# A minibinder against a Sordariomycetes glutaredoxin-like protein

The surface covered by the binder centres on a loop of the target, a glutaredoxin-like protein from Sordariomycetes, in which a phenylalanine lies between two aspartates. Neighbouring helices and loops surround it with basic and nonpolar side chains. The binder has 88 residues and four helices.

Target sequence: MFVTRRLLQACRITLFSRDTCGLCTQAKGVLSDVWDKRPFQYTEVDLAKPEFKHWKNLYDFDIPVIHISKSDTPEEDINKVGKAIKLMHRFTTEQVEAKMDQVEGV

Starting binder sequence: SVKNIIRRAKRLLRSVLKRLKKNKYSEYAPFNIAVVEENLAILDELEKSDSPTIRMELIAVLEELMEILQSSEEVSKALTNMYKEAMQ

Folding the sequences together gives this model.
């Protein structure tokens, strides 16, 4: 049984990206379309910033990358990336919603 | 010179390949590795070649690499610079 309503932003989506990235622009459009149907908490990690060099080293060739998690999950931890529910590179609204369903347990 | 650009491209791709092979969490690493390895082999043959079309063949390689590796800002910039030089 789910203890939360499905409309209460149960999911957080973290986008790993950079500004000068055509695929990243497409991904933001996809995420905007999903949000219109199913709001989620949204955070960006800008790989151009020095404080995110460890994420850049991991995802430099894969961006755009999203992690889909429960909204109450602690900050993104690179040591736990193997367990992260994620989509990379090119993804559709249907794929994002499927991962959100997985996170929510529906 | 064309051959100097070829050698620079090979050095860049070897560095990229090393980084790709270390990343066990990338779903796209196997695809990128295959493309990089294929183009390294092409560049190896171009470096040995006396082909009159070597410049155009190098340009084709750079165009493919710029498309495939566009996600990385540093790699994309380096490839773009080599491409511009090859076009001159």
């Amino acid at each position: 049984m789910f203890v939360t309503r499905r409309l209460l932003q149960a999911c957080r989506i973290t986008l790993f990206s950079r500004d000068t990235c055509g695929l990243c622009t497409q991904a933001k459009g996809v995420l905007s379309d999903v949000w219109d149907k199913r709001p989620f908490q949204y955070t960006e990690v800008d790989l151009a910033k020095p404080e995110f060099k460890h994420w850049k080293n991991l995802y430099d060739f894969d961006i755009p990358v999203i992690h889909i998690s429960k909204s109450d999950t602690p900050e993104e931890d690179i040591n736990k990336v193997g367990k992260a529910i994620k989509l990379m590179h090119r993804f559709t609204t249907e794929q994002v919603e499927a991962k959100m369903d997985q996170v929510e347990g529906v | 010179s064309v051959k100097n650009i070829i050698r620079r491209a090979k050095r860049l791709l070897r560095s990229v390949l090393k980084r790709l092979k270390k990343n066990k969490y990338s779903e796209y690493a196997p695809f990128n590795i295959a493309v990089v390895e294929e183009n390294l082999a092409i560049l190896d043959e171009l470096e040995k070649s006396d082909s009159p079309t070597i410049r155009m063949e190098l340009i084709a390689v750079l165009e493919e690499l710029m498309e495939i590796l566009q996600s990385s800002e540093e790699v994309s910039k380096a490839l773009t610079n080599m491409y511009k030089e090859a076009m001159q």

At the outset, binder residues V16, R19, L20, L69, S71, S72 and V75 gather around target F61. Each design makes one or two swaps in the incumbent, the best binder so far. All structures are computed, and calculation rather than experiment decides whether a swap strengthens binding, weakens it or leaves it alone.

## The flanks of the target's F61 loop

The first design combines N23I and E73R. Binder N23, in a loop, hydrogen-bonds to the backbone of target L58, while E73, in helix 4, rests against target R18. Predicted binding is about the same, and the starting design remains the incumbent. I23 only grazes target N57 and L58, and R73 forms a salt bridge with target D19 but lies near the positive charge of R18. Gains and losses may cancel.

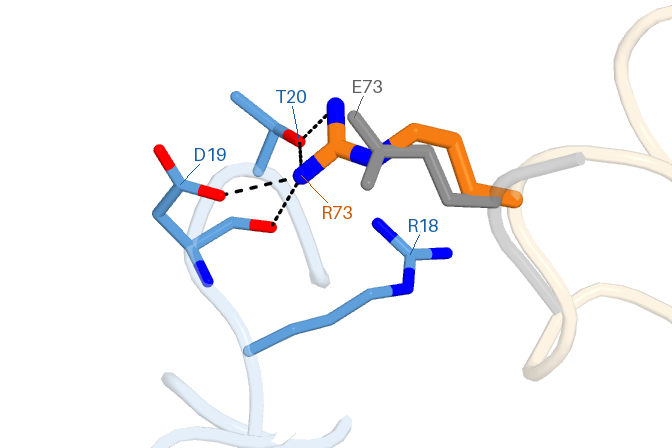
E73R is shown near target R18, D19 and T20, with the old side chain gray, the new one orange and target residues blue. Here and below, any dashes link polar atoms that lie close in one sampled model; the text counts only contacts that most of the models share.

Next come N32R in helix 2 and I68V in helix 3. Binder N32 just brushes target F61, and I68 has no persistent contact with the target. The pair is predicted to bind more tightly and is carried forward. R32 lies against target F61, hydrogen-bonds to its backbone and to target H89, and forms a salt bridge with target D62. Binder E27 also gains contact with target M88. A long cationic side chain reaching the acidic loop is a plausible cause, although the two swaps are not separated.

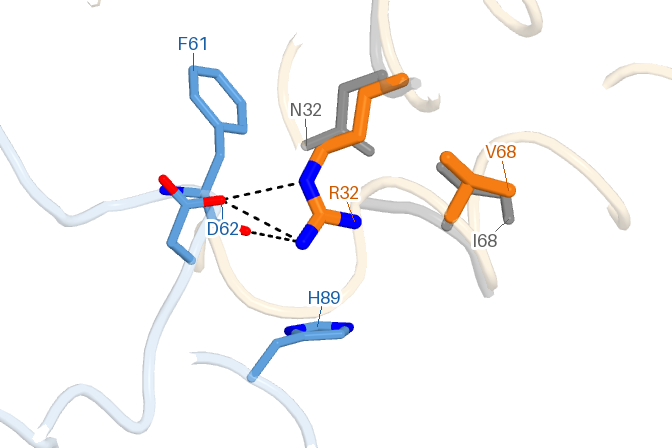
N32R and I68V are shown with target F61, D62 and H89.

S71K alters the loop between helices 3 and 4. Binder S71 touches target F61 and makes hydrogen bonds from its backbone to target R18 and from its side chain to the backbone of target I63. This design is inferior by the score. K71 keeps those interactions and adds a hydrogen bond to target H89, but binder R32 loses its own bond to H89, and binder E27 and Y28 part from target M88. The lysine may compete with R32, at a cost that new contacts from binder N23 and Y25 do not repay.

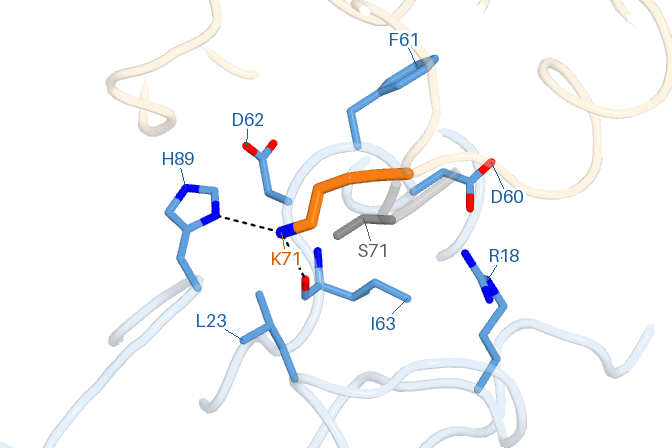
S71K is shown among target R18, F61, I63 and H89.

Another design pairs N23Q with the reversion R32N. Binder N23 bonds to the backbone of target L58, and R32 engages target F61, D62 and H89. The result is predicted to bind more weakly, so both residues stay. Q23 bonds to the backbone of target N57 instead, and N32 scarcely reaches F61. Loss of the arginine's polar network probably matters, though Q23 may contribute.

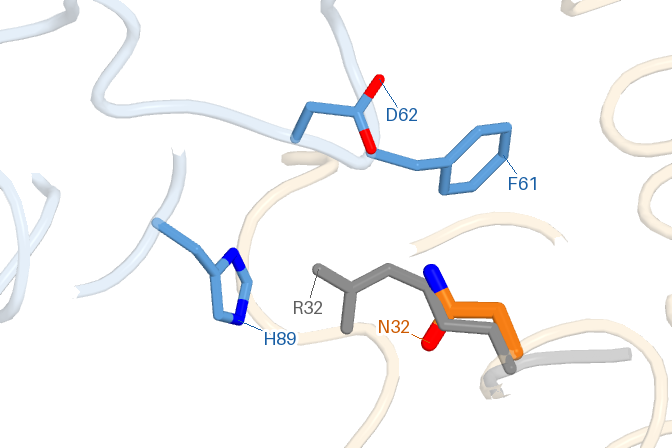
R32N is shown beside target F61, D62 and H89.

## The site beside target I63 and the M88–H89 patch

S71F puts an aromatic ring in place of the binder serine that contacts target R18, F61 and I63. By the score, it is far inferior. The binder cannot be placed reliably on the target, so no new contacts can be described. Phenylalanine has no side-chain group that could hydrogen-bond to I63, which may explain the drop.

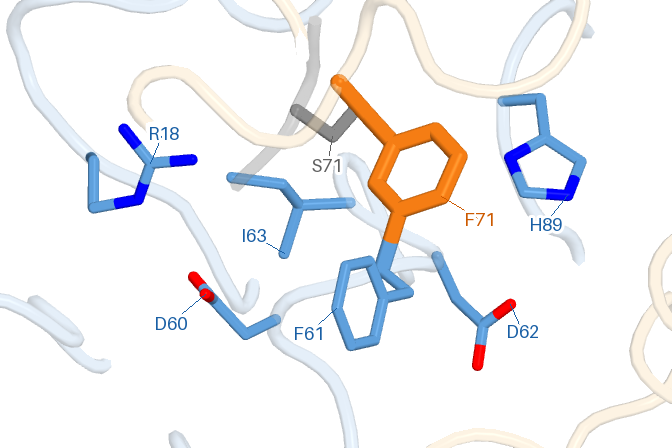
S71F is shown with target R18, F61 and I63.

S71W replaces the same serine, and its hydroxyl link to target I63, with tryptophan. This design is predicted to bind much more weakly. Its position on the target is uncertain. The indole can donate a hydrogen bond, but is probably too bulky and rigid to do so where serine does.

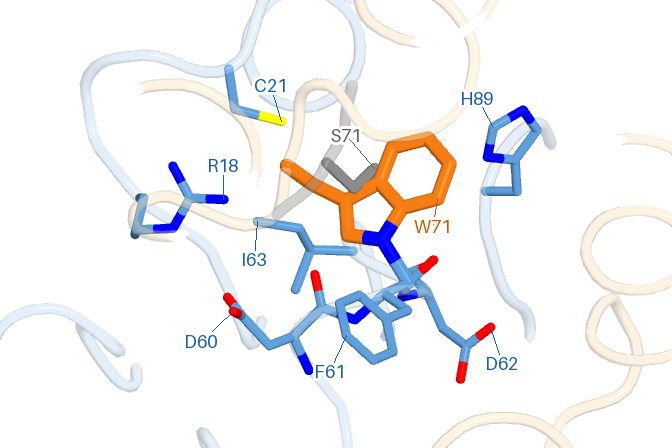
S71W is shown with target R18, C21, F61 and I63.

With S71I, a branched aliphatic residue takes the serine's place against target F61 and I63. The design is far inferior to the incumbent by the score. No dependable bound arrangement emerges, suggesting that nonpolar surface is no substitute for the polar contact even without a ring.

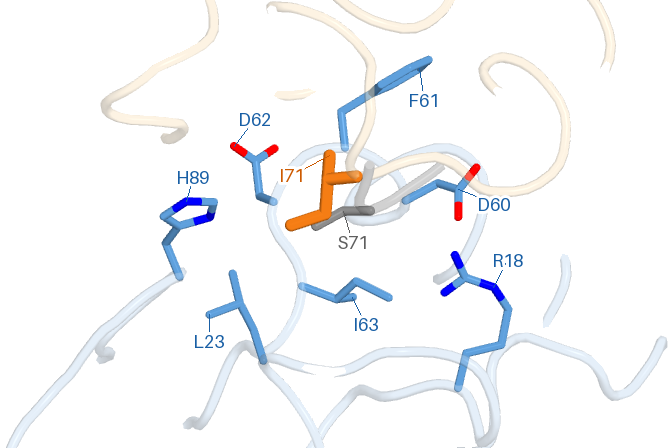
S71I is shown with target R18, L23, F61 and I63.

E27K and Y28R make two adjacent binder positions basic. Loop residue E27 leans on target M88, and Y28, in helix 2, covers M88 and H89. Much weaker binding is predicted. The complex is too uncertain to interpret. Losing the aromatic ring or adding positive charge near target R90 could each be responsible.

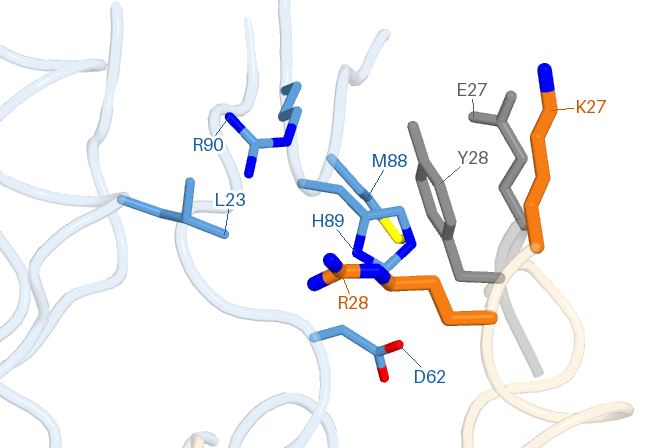
E27K and Y28R are shown near target M88, H89 and R90.

Y28L changes only the tyrosine lying over target M88 and H89. It is far inferior by the score. Although the model offers no trustworthy placement, this single swap suggests that hydrophobicity is not enough here and that tyrosine's flat ring, its hydroxyl or both are important.

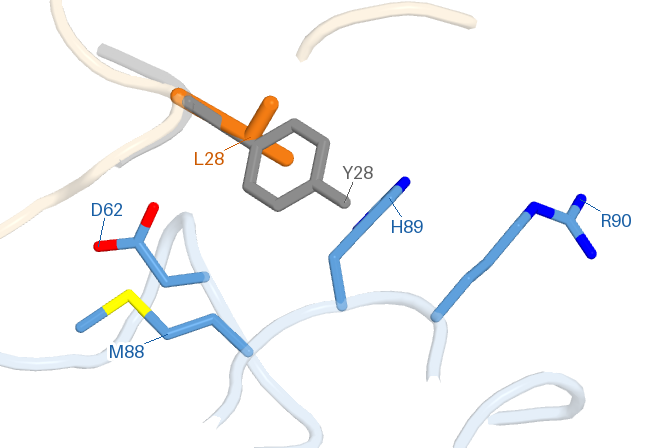
Y28L is shown near target D62, M88, H89 and R90.

S71D introduces a small acidic residue where the binder serine bonds to the backbone of target I63. The design is predicted to bind far more weakly. It has no well-defined binding geometry. A carboxylate cannot ordinarily donate a hydrogen bond, and it may be repelled by target D60 and D62.

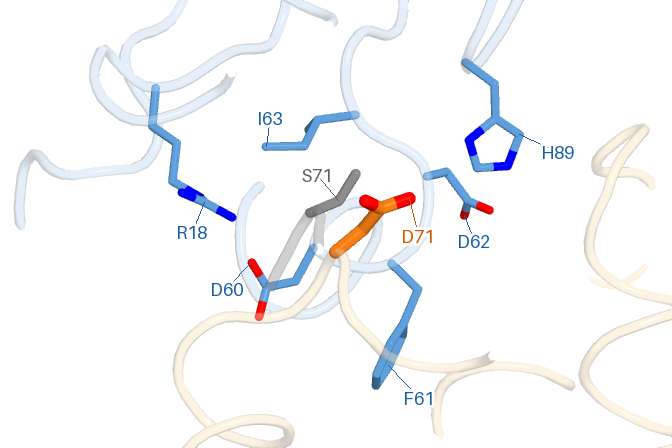
S71D is shown among target D60, F61, D62 and I63.

F31Y adds a hydroxyl to a helix 2 residue that makes no sustained contact with the target. This design is superior by the score, and Y31 joins R32 and V68 in the incumbent. The tyrosine makes no sustained contact either, so the interface contacts do not explain the gain.

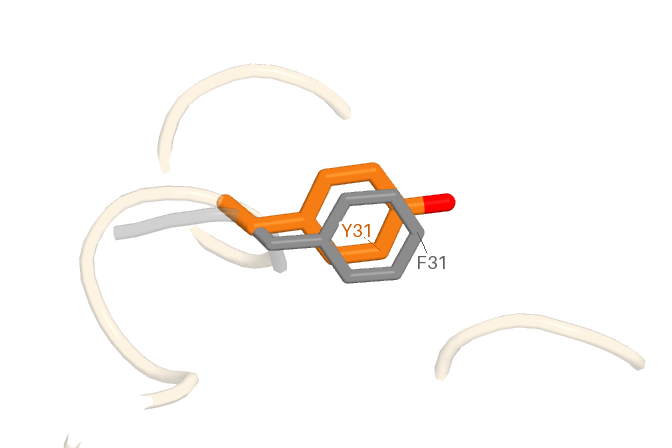
F31Y is shown with no target residue near enough to be drawn.

S71A removes just the hydroxyl from the serine that meets target R18, F61 and I63. Binding is predicted to be much weaker. A71 retains the backbone bond to R18 and the contact with F61, but the bond to I63 is gone. Since alanine adds no bulk, that bond appears important. Consistent with this, lysine is the only replacement seen to keep it and is the least damaging.

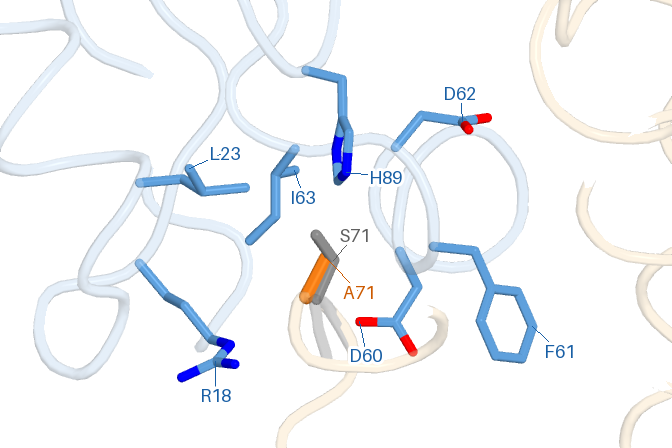
S71A is shown with target R18, F61 and I63.

## Around target D60, F61 and M88

Y28H is combined with V75W. Binder Y28 contacts target M88 and H89, while V75, in helix 4, sits against target F61. The combination is far inferior by the score. How it would dock is unresolved. Histidine may cover the patch less well, or tryptophan may crowd F61, and the effects cannot be told apart.

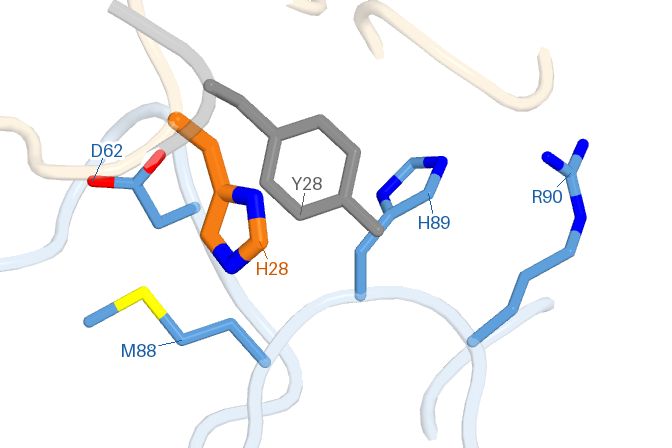
Y28H is shown near target D62, M88, H89 and R90.

E27T and S72T place threonine in two binder loops. E27 touches target M88, while S72 lies against target D60 and F61 and hydrogen-bonds to D60 through both backbone and side chain. The design is predicted to bind much more weakly. T27 hardly meets M88, T72 stays in contact but loses its bonds to D60, and binder V75 comes away from F61. Threonine's branch may distort the loop at position 72, though E27T could share the blame.

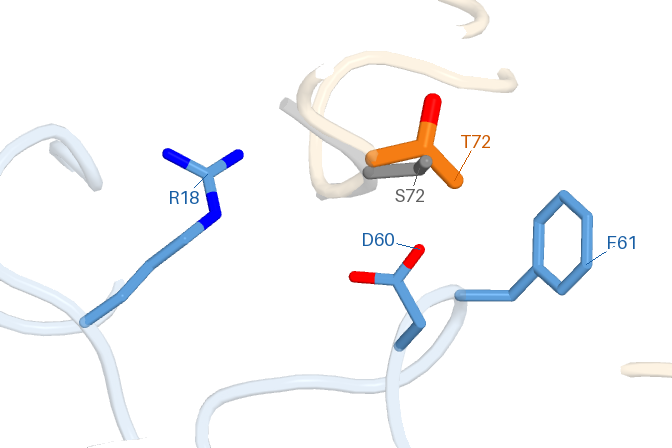
S72T is shown beside target R18, D60 and F61.

L69Y and V75I enlarge two binder residues, in helices 3 and 4, that both press against target F61. The score marks this design as far inferior. No credible complex is obtained. One or both side chains may overfill the space around the target's ring.

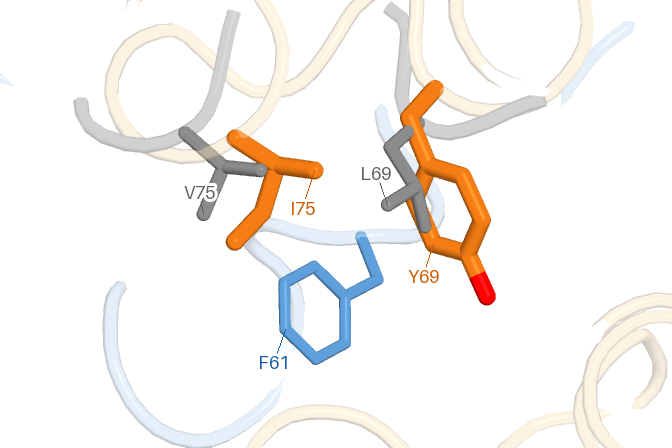
L69Y and V75I are shown around target F61.

Y28E and S72L replace the tyrosine on target M88 and H89 and the serine bonded to target D60. Together they give far weaker predicted binding. The binder's placement is again in doubt. Glutamate gives up the aromatic surface and leucine the side-chain hydrogen bond, so either might account for the result.

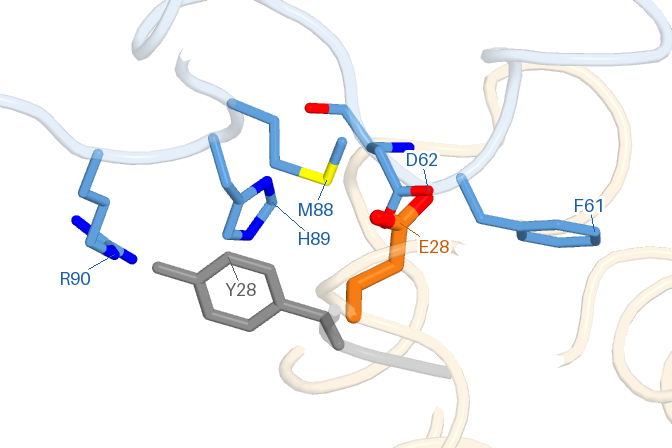
Y28E, with the variant laid onto the earlier design's pose, is shown near target M88, H89 and R90.

S72N alone substitutes an amide for the hydroxyl that bonds to target D60, next to F61. The design is predicted to bind more tightly and becomes the incumbent. N72 preserves the backbone and side-chain bonds to D60 and the contacts with D60 and F61. Binder R19 gains a bond to the backbone of target N57, while R32 no longer rests on F61. Asparagine may suit the local geometry better, although its own contacts match those of serine.

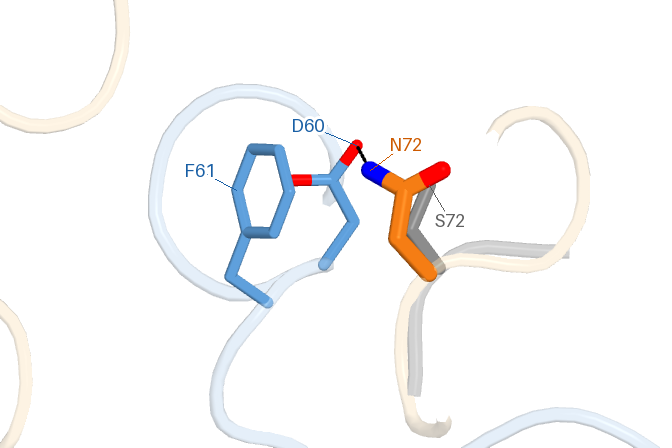
S72N is shown beside target D60 and F61.

N72H exchanges that asparagine, bonded to target D60 and touching F61, for histidine. The two designs are comparable by the score, and N72 is retained. H72 makes the same contacts, and binder E74 no longer lies close to the like charge of D60. The position seems to accept polar residues of different sizes provided that the bonds to D60 survive.

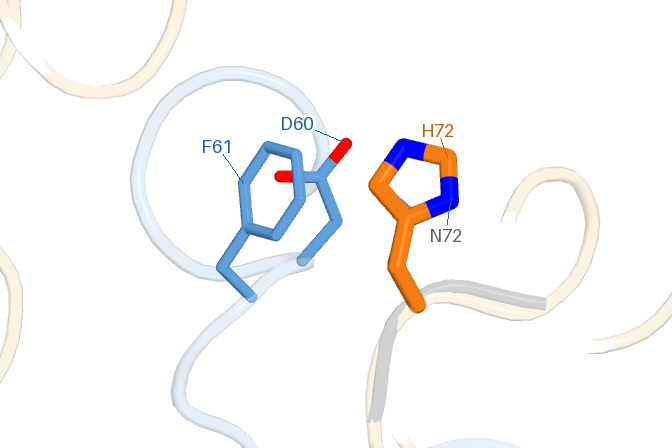
N72H is shown beside target D60 and F61.

## The interface as a whole

The best design carries F31Y, N32R, I68V and S72N. It is predicted to bind far more tightly than the starting design, and its interface is modelled with confidence.

Final binder sequence: SVKNIIRRAKRLLRSVLKRLKKNKYSEYAPYRIAVVEENLAILDELEKSDSPTIRMELIAVLEELMEVLQSNEEVSKALTNMYKEAMQ

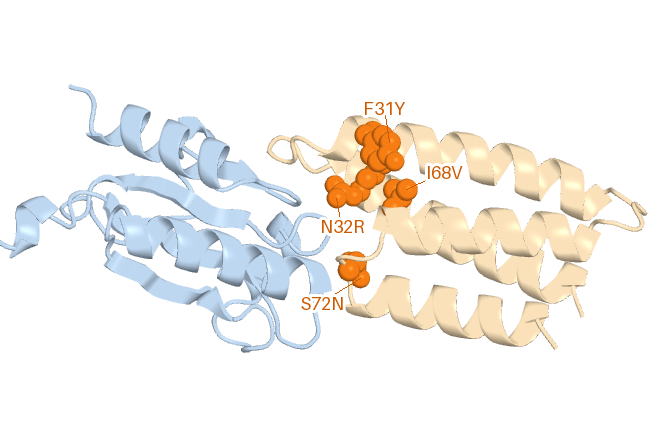
The final complex is shown with the target pale blue, the binder pale orange and the side chains that differ from the start as orange spheres.

The predictions favor a binder that encloses target F61 with aliphatic side chains, here V16, L20, L69 and V75, and satisfies the polar groups around it. Position 71 is best served by serine, whose hydroxyl reaches the backbone of target I63. Position 72 suits a hydrogen-bond donor to target D60, preferably asparagine or histidine. Arginines at binder positions 19 and 32 complement target D60 and D62, and tyrosine at 28 covers target M88 and H89. Tyrosine is also preferred at 31, for no evident reason.

The predictions disfavor replacing binder S71, whether with something smaller, bulkier or charged, and exchanging Y28 for leucine. On the less certain evidence of paired swaps, they also argue against threonine or leucine at 72 and against larger side chains at 69 and 75.